The target is FabZ, the 3-hydroxyacyl-[acyl-carrier-protein] dehydratase from Fibrobacteraceae.

Target sequence: MSLLESLPKPEKEGAIVDFAGILELLPHRYPFLLVDKVISLDEETKTIVCQKNVSFNEPFFSGHFPQEPVMPGVLQVEAMAQAGCVMMYLLHEENKDKRPAFMGVDNCRFRKPVRPGDILTIEATETRYRRGLGTLNARVSVDGVLVSECTIMAMMV

Starting minibinder: SEIEERLRRFRRHSFAAGFILADANRVYEDGGSDDEFRERFGMSREQKEALMEWFFDAVRELER

Modelled complex:
């Protein structure tokens, strides 16, 4: 039985892993868990698509521009990294009992602001994987428009 | 330093953000320009300081 098949089945259409499954895959919790569900995983292209809804009630909006709330770019990178970790677990099930260690991030671009009400589409593609070390190209879009992107390196340890 | 120790504890609760904020803090201490800082991290130094304060408070509550 694959790891994906062992997760709680999503209750609604539009996801292959819902939030109950995310809680089993990732150790992060409020307020640092930034992935709501997995929309799709393509094993041929090694690409995951995840979703995060951004509401004004999120704690990182406190104190961040009383006149114009904007989701910090650093947290967008965190969301992309968490999506990448989910993918590395699903693609490389021998790492089930391991934890990802952050090795670095490169080529960060923050093209448009993210605001309350936005729904983040988080896409990560594994471009290289060797002996637990993965390189991922990741991007966030809102309504089909690219808002941020980076390259992430992580090692399963 | 106390800030670096707090960031180390934060890294136990996030995947990438703690490392990025630690790197941002070092660039700030080394006198990097505001424009270079914004381009590298997607935030102003003021945003960085506010975000760090929030993260430290959140970690304190989680580790209670």
């Amino acid at each position: 039985m694959s790891l994906l098949e062992s997760l709680p089945k999503p209750e609604k259409e539009g996801a292959i892993v819902d939030f109950a499954g995310i809680l089993e895959l990732l150790p992060h919790r409020y307020p640092f868990l930034l992935v709501d569900k997995v929309i799709s995983l393509d094993e041929e292209t090694k690409t995951i698509v995840c979703q995060k809804n951004v509401s004004f009630n999120e704690p990182f909006f406190s104190g961040h521009f009383p006149q114009e709330p904007v989701m910090p770019g650093v947290l967008q990178v965190e969301a992309m990294a968490q999506a990448g970790c989910v993918m590395m677990y699903l693609l490389h099930e021998e790492n089930k009992d391991k934890r990802p260690a952050f090795m670095g991030v490169d080529n960060c671009r923050f093209r448009k602001p993210v605001r309350p009400g936005d729904i983040l589409t988080i896409e990560a593609t594994e471009t290289r994987y060797r002996r637990g070390l993965g390189t991922l190209n990741a991007r966030v879009s809102v309504d089909g428009v690219l808002v941020s992107e980076c390259t992430i390196m992580a090692m399963m340890v | 330093s106390e800030i670096e120790e707090r960031l180390r504890r934060f890294r136990r609760h996030s995947f990438a953000a703690g490392f990025i904020l630690a790197d941002a803090n070092r660039v700030y201490e080394d006198g990097g320009s505001d424009d270079e800082f914004r381009e590298r991290f997607g935030m102003s130094r003021e945003q960085k300081e506010a975000l760090m304060e929030w993260f430290f408070d959140a970690v304190r509550e989680l580790e209670r």

All structures and binding effects here are computed, not measured.

## Trial 1: A58I + L62A

Editing the starting binder with A58I + L62A is predicted to weaken binding. Both original residues, in the binder's fourth helix, rest against target F32. The variant cannot be placed reliably, so crowding at 58 and lost coverage at 62 are only guesses. The start remains the running best.

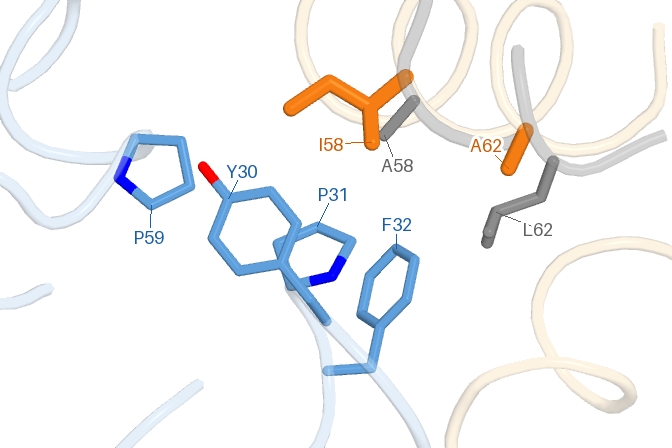
A58I + L62A near target P31 and F32, with old side chains gray, new ones orange and target residues blue. These views use one predicted model apiece and draw its polar contacts as dashes; some don't hold up in repeat predictions, and the text doesn't count them.

## Trial 2: A16E + F55Y + L62K

A16E + F55Y + L62K is predicted to be damaging and is dropped. Binder A16 hydrogen-bonds through its backbone to target E78, where a second carboxylate could be repelled. The other edits add polarity against target F32. With no dependable pose, these causes cannot be separated.

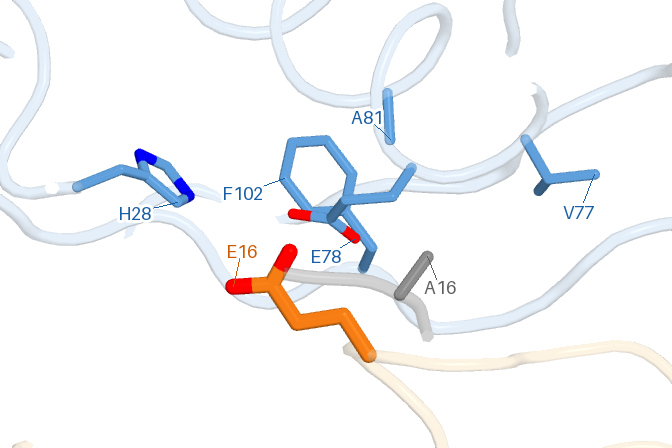
A16E beside target E78 and F102.

## Trial 3: F15S + A17I

F15S + A17I gives a predicted gain and becomes the running best. In the loop before the binder's second helix, S15 gives up most of the phenylalanine's packing but hydrogen-bonds to target H28. I17, in that helix, reaches target F32 and L75, which alanine did not. Both keep their backbone bonds to target E78. The new contacts may outweigh the lost ring.

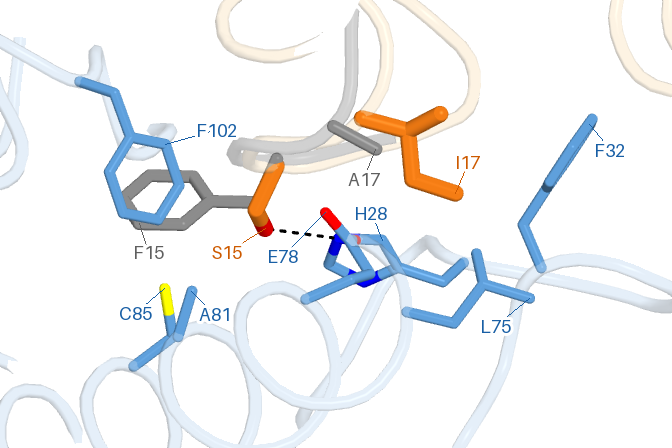
F15S + A17I with target H28, F32, L75 and E78.

## Trial 4: F19M + I20L

F19M + I20L is predicted to strengthen binding and is carried forward. In the second helix, F19 only grazed target F102, whereas flexible M19 settles against it. L20 keeps target V74 and V77 but lets go of V105. Binder S14 also gains contact with target F32, and binder M43 with P72, suggesting a better overall seating.

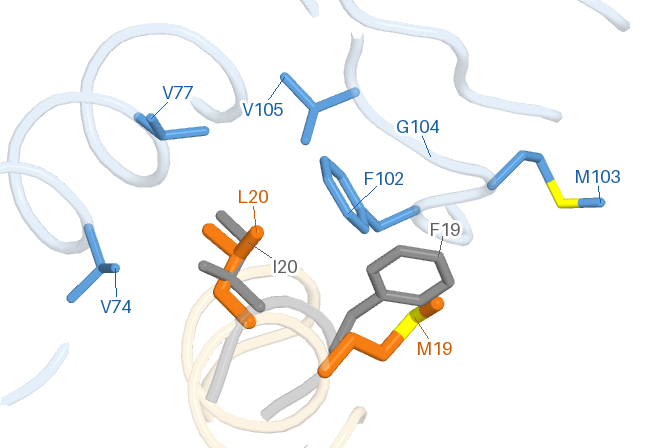
F19M + I20L with target V74, V77, F102 and V105.

## Trial 5: S14T + A16V

The loop edits S14T + A16V are predicted to impair binding and are not kept. V16 adds hydrophobic contact with target V77, A81 and V105. However, T14 moves from target F32 to P27 and H28, binder H13 also leaves F32, and binder I17 loses its backbone bond to E78. The shifted loop may cost more than valine adds.

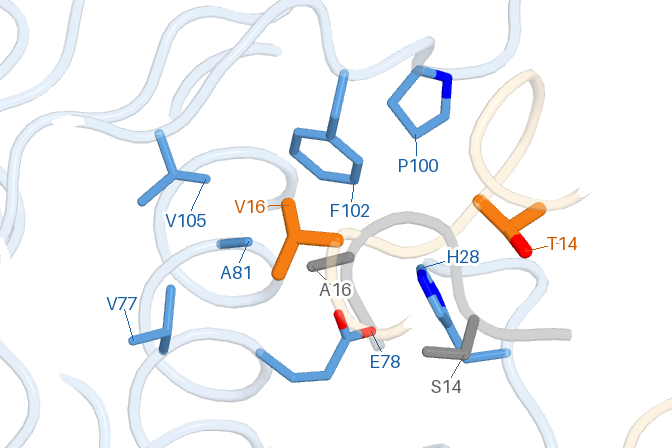
S14T + A16V near target H28, V77, A81 and V105.

## Trial 6: F41L + L51M

F41L + L51M brings a large predicted loss and is discarded. Binder F41, in the third helix, only brushes the target, while L51 in the fourth sits on target P72 and L75. Either edit might disturb how these helices fit, but the variant's position is too uncertain to tell.

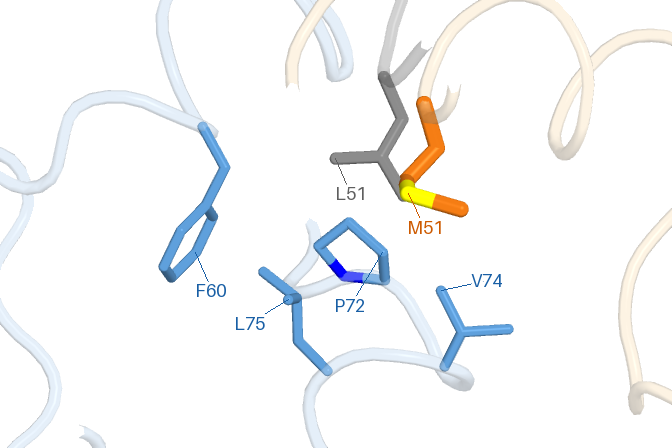
L51M near target P72 and L75.

## Trial 7: I17L + F55A

I17L + F55A is predicted to weaken binding, so the running best stands. L17 trades target F32 for V74, and A55 hardly reaches F32, which the phenylalanine covered. Binder S14 leaves F32 too, although F10 arrives, and A16 loses its bond to target E78. Thinner coverage of F32 and the missing bond are plausible causes.

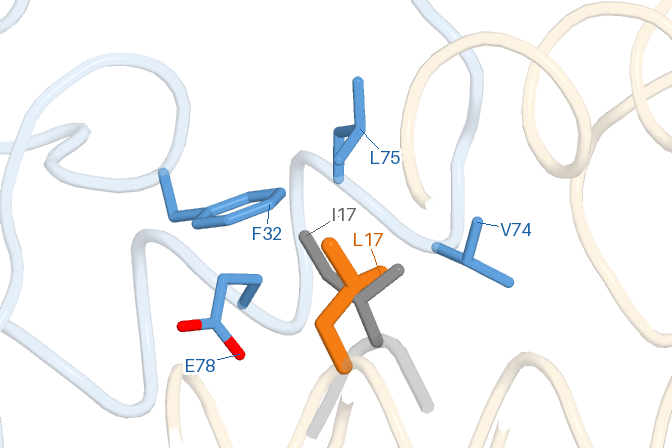
I17L among target F32, V74, L75 and E78.

## Trial 8: A16P + M43L + F55L

A16P + M43L + F55L is predicted to be severely damaging and is dropped. Proline lacks the backbone NH that residue 16 would donate to target E78, making it a suspect, though no trustworthy pose emerges. The other edits reshape binder contacts with target P72 and V74 (M43) and F32 (F55).

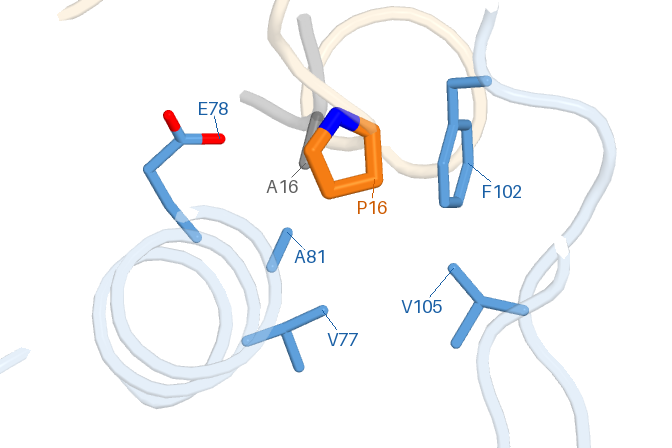
A16P beside target E78.

## Trial 9: S14Y + S15L + G42Q

S14Y + S15L + G42Q is predicted to impair binding sharply and is rejected. The serines lie near target F32 and E78, where bulky replacements may not fit. Binder G42 makes a backbone-to-backbone hydrogen bond with target G73, possibly using a loop conformation that favors glycine. The modelled complex is too uncertain to test either idea.

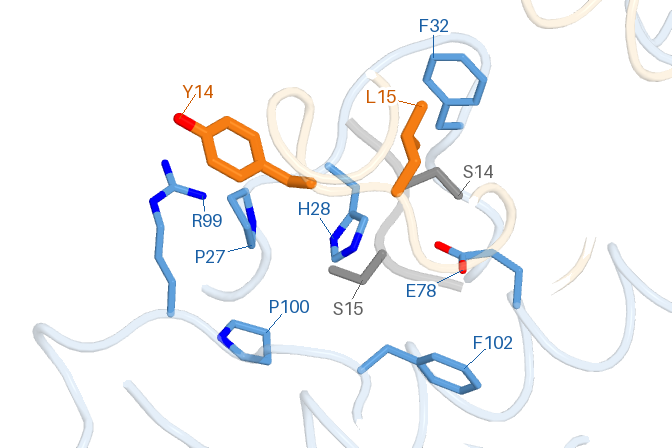
S14Y + S15L laid onto the earlier design's pose, near target H28, F32 and E78.

## Trial 10: M19K + L62I

A large predicted loss follows M19K + L62I, and neither is kept. K19 still touches target F102, and I62 still touches F32. Elsewhere, binder H13 and S14 leave F32 as F10 joins it, and I17 loses its bond to target E78. A charge beside the F102 ring may unsettle the neighboring loop.

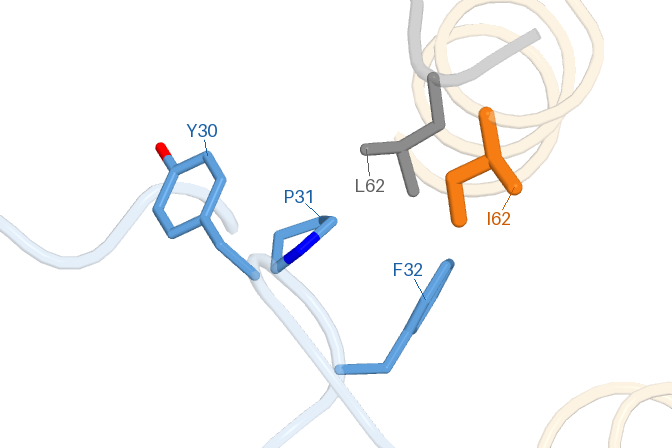
L62I near target Y30, P31 and F32.

## Trial 11: S14T + A16V + F55A

S14T + A16V + F55A is predicted to be advantageous and becomes the running best. V16 again reaches target V77, A81 and V105, but now T14 stays on F32 and binder I17 keeps its bond to E78. Binder M19 adds target G104, and L20 regains V105.

Only F55A separates this variant from trial 5, so it tips the balance here, despite hardly touching F32. Perhaps removing the ring lets the enlarged loop seat properly. Trial 7 lacked those loop edits and showed no such benefit.

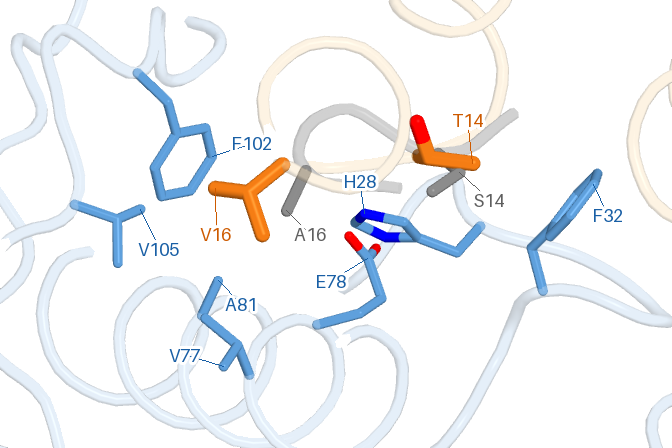
S14T + A16V with target F32, V77, A81 and V105.

## Trial 12: L20G + V59I

L20G + V59I is predicted to weaken binding greatly and is dropped. Glycine removes the side chain covering target V74, V77 and V105, and tends to destabilize helices. Binder V59 rests on target F32, so extra bulk there could matter too. The variant has no convincing placement.

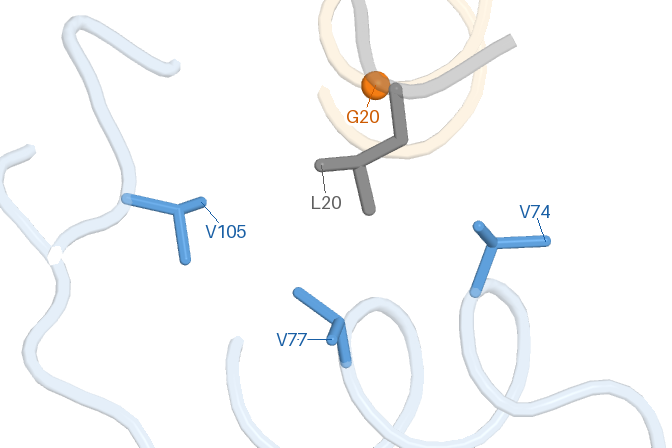
L20G facing target V74, V77 and V105.

## Trial 13: R40H + G42A

R40H + G42A produces a large predicted loss and is not retained. Like the arginine, binder H40 only skims target F110. A42 touches F110 but lacks the glycine's backbone bond to target G73, and binder M43 leaves P72. As in trial 9, replacing glycine may distort this loop.

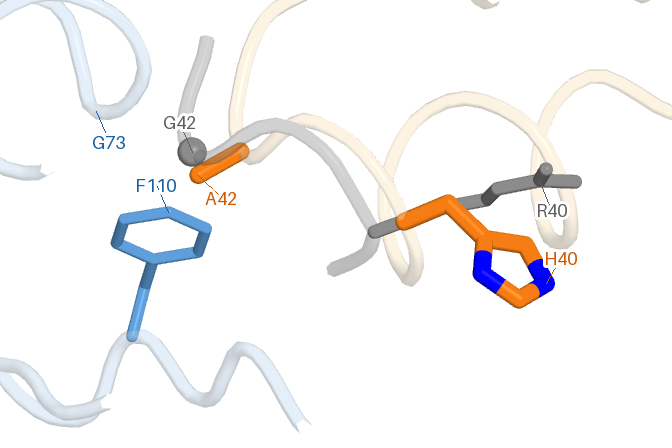
R40H + G42A near target G73 and F110.

## Trial 14: H13N + W54Y

H13N + W54Y is predicted to be highly damaging and is discarded. Binder H13, in the first helix, lies on target F32, while W54 in the fourth spans P31, F32, P59 and F60. Smaller replacements probably cover this hydrophobic patch less well, though no reliable pose confirms it.

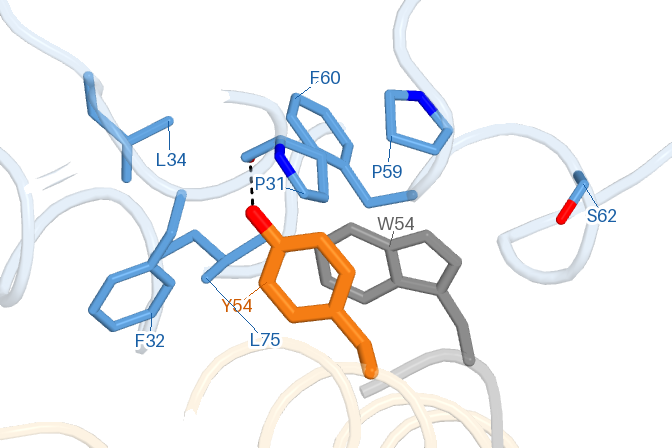
W54Y near target P31, F32, P59 and F60.

## Trial 15: R8E + H13Y + I17L

R8E + H13Y + I17L is predicted to improve binding and is the new running best. Binder residue 8 makes no lasting target contact either way, and Y13 keeps a ring on target F32. Unlike in trial 7, L17 adds V74 while retaining F32. Binder F41 also gains V74, while L20 loses V105. Fuller hydrophobic packing may explain the result.

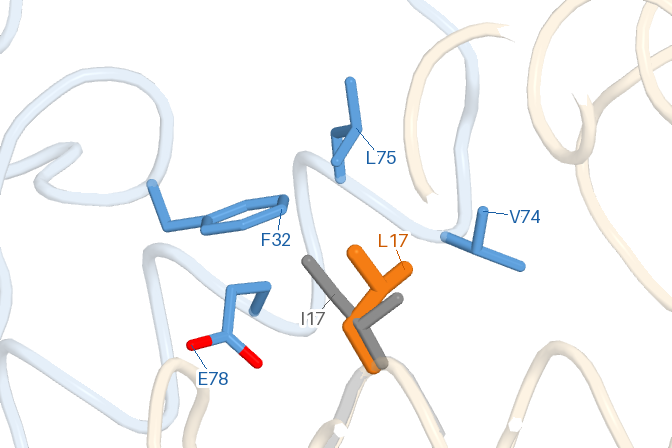
I17L with target F32, V74, L75 and E78.

## Trial 16: Y28I + D30A

Y28I + D30A yields a predicted gain and is carried forward. Neither position in the binder's second helix consistently touches the target, before or after, so contacts do not explain it. Alanine's greater helix propensity might contribute.

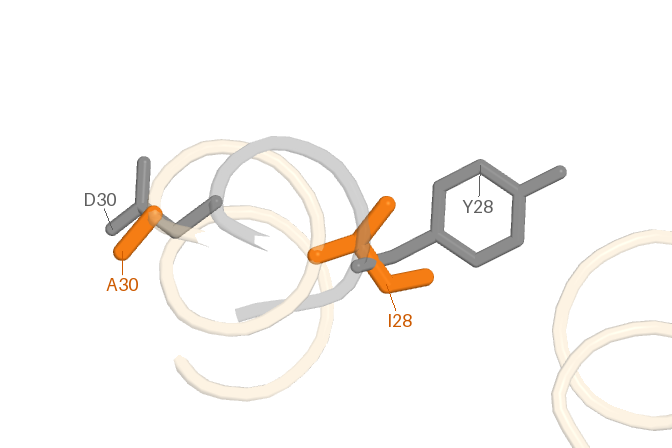
Y28I + D30A, with no target residue close enough to draw.

## Trial 17: E46Y + W54M + A55H

E46Y + W54M + A55H is predicted to impair binding heavily and is dropped. Binder Y46 comes just within reach of target H64, M54 keeps the tryptophan's partners, and H55 touches F32, as A55 does by now. However, binder T14 leaves F32, and S15 loses its bonds to target H28 and E78. A ring at 55 may again displace the loop, or methionine may fill the tryptophan's space poorly.

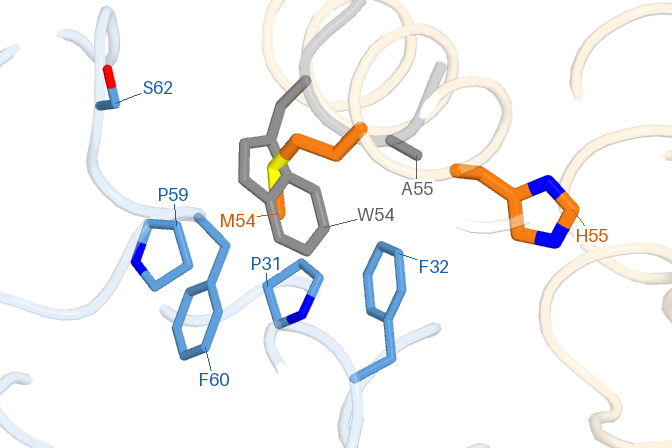
W54M + A55H near target P31, F32, P59 and F60.

## Trial 18: F10L + K48L

F10L + K48L is predicted to strengthen binding and becomes the running best. Neither old residue held a stable target contact. L10, in the first helix, now meets target F32, while L48 in the fourth grazes V74. Binder W54 gains a hydrogen bond to the backbone of target P59. These gains appear to offset lost hydrogen bonds from binder F41, G42 and Q47 to the backbones of target V74, G73 and V70, respectively.

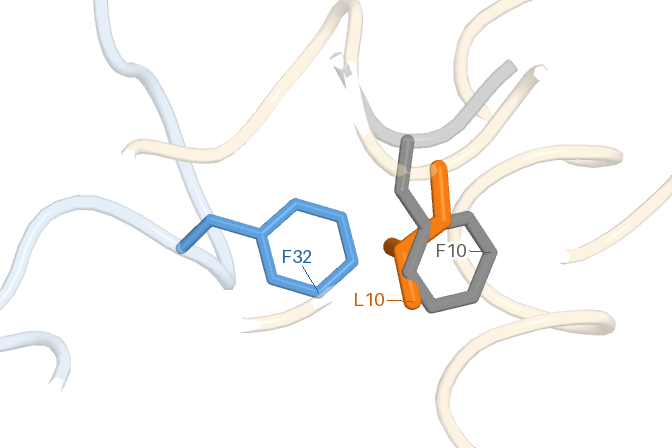
F10L beside target F32.

## Trial 19: L51I + A55D

L51I + A55D incurs a large predicted loss and is rejected. Isoleucine branches closer to the backbone and may fit target P72 and L75 less well than leucine, while aspartate puts a charge beside F32. Both explanations are tentative, since the variant finds no settled pose.

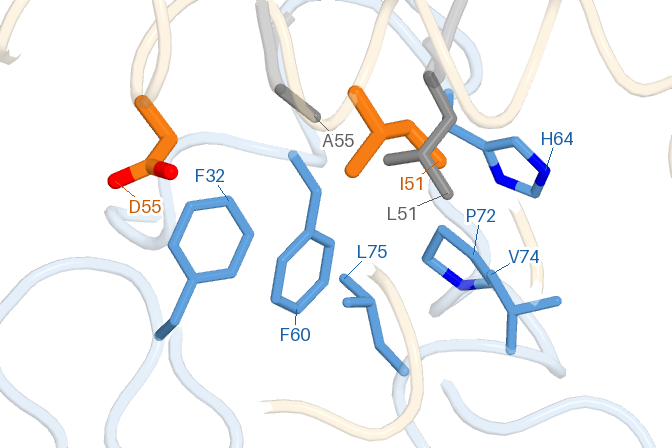
L51I + A55D near target F32, P72 and L75.

## What the predictions favor

The overall best comes from trial 18. It has a confidently modelled interface and is predicted to bind far better than the start.

Final minibinder: SEIEERLERLRRYTSVLGMLLADANRVIEAGGSDDEFRERFGMSREQLEALMEWAFDAVRELER

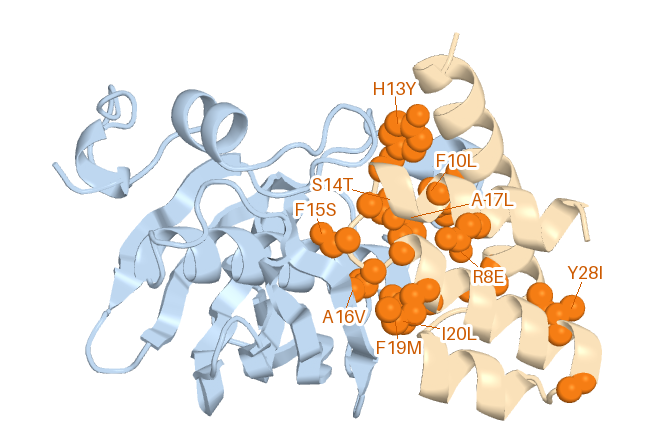
The final complex, with the target pale blue, the binder pale orange and side chains that differ from the start as orange spheres.

Because edits came in groups, these preferences are inferences. The predictions favor surrounding target F32 with mostly hydrophobic side chains: binder L10, Y13, T14, L17, W54, A55, A58, V59 and L62. Tryptophan suits 54, where it also covers target P31, P59 and F60. A small residue suits 55 alongside T14 and V16.

Target E78 calls for backbone hydrogen bonds from binder residues 15 to 17, with serine at 15 also reaching target H28. Around it, medium-sized nonpolar side chains are favored: V16 against target V77, A81 and V105, L17 and L20 against V74, and M19 against F102. Binder M43 and L51 cover target P72.

The predictions argue against charges at binder positions 16, 19, 55 and 62, proline at 16, glycine at 20, bulky residues at 14 and 15 together, and replacing G42 or W54. Above all, they favor combinations that add packing while keeping the loop seated against target F32 and E78.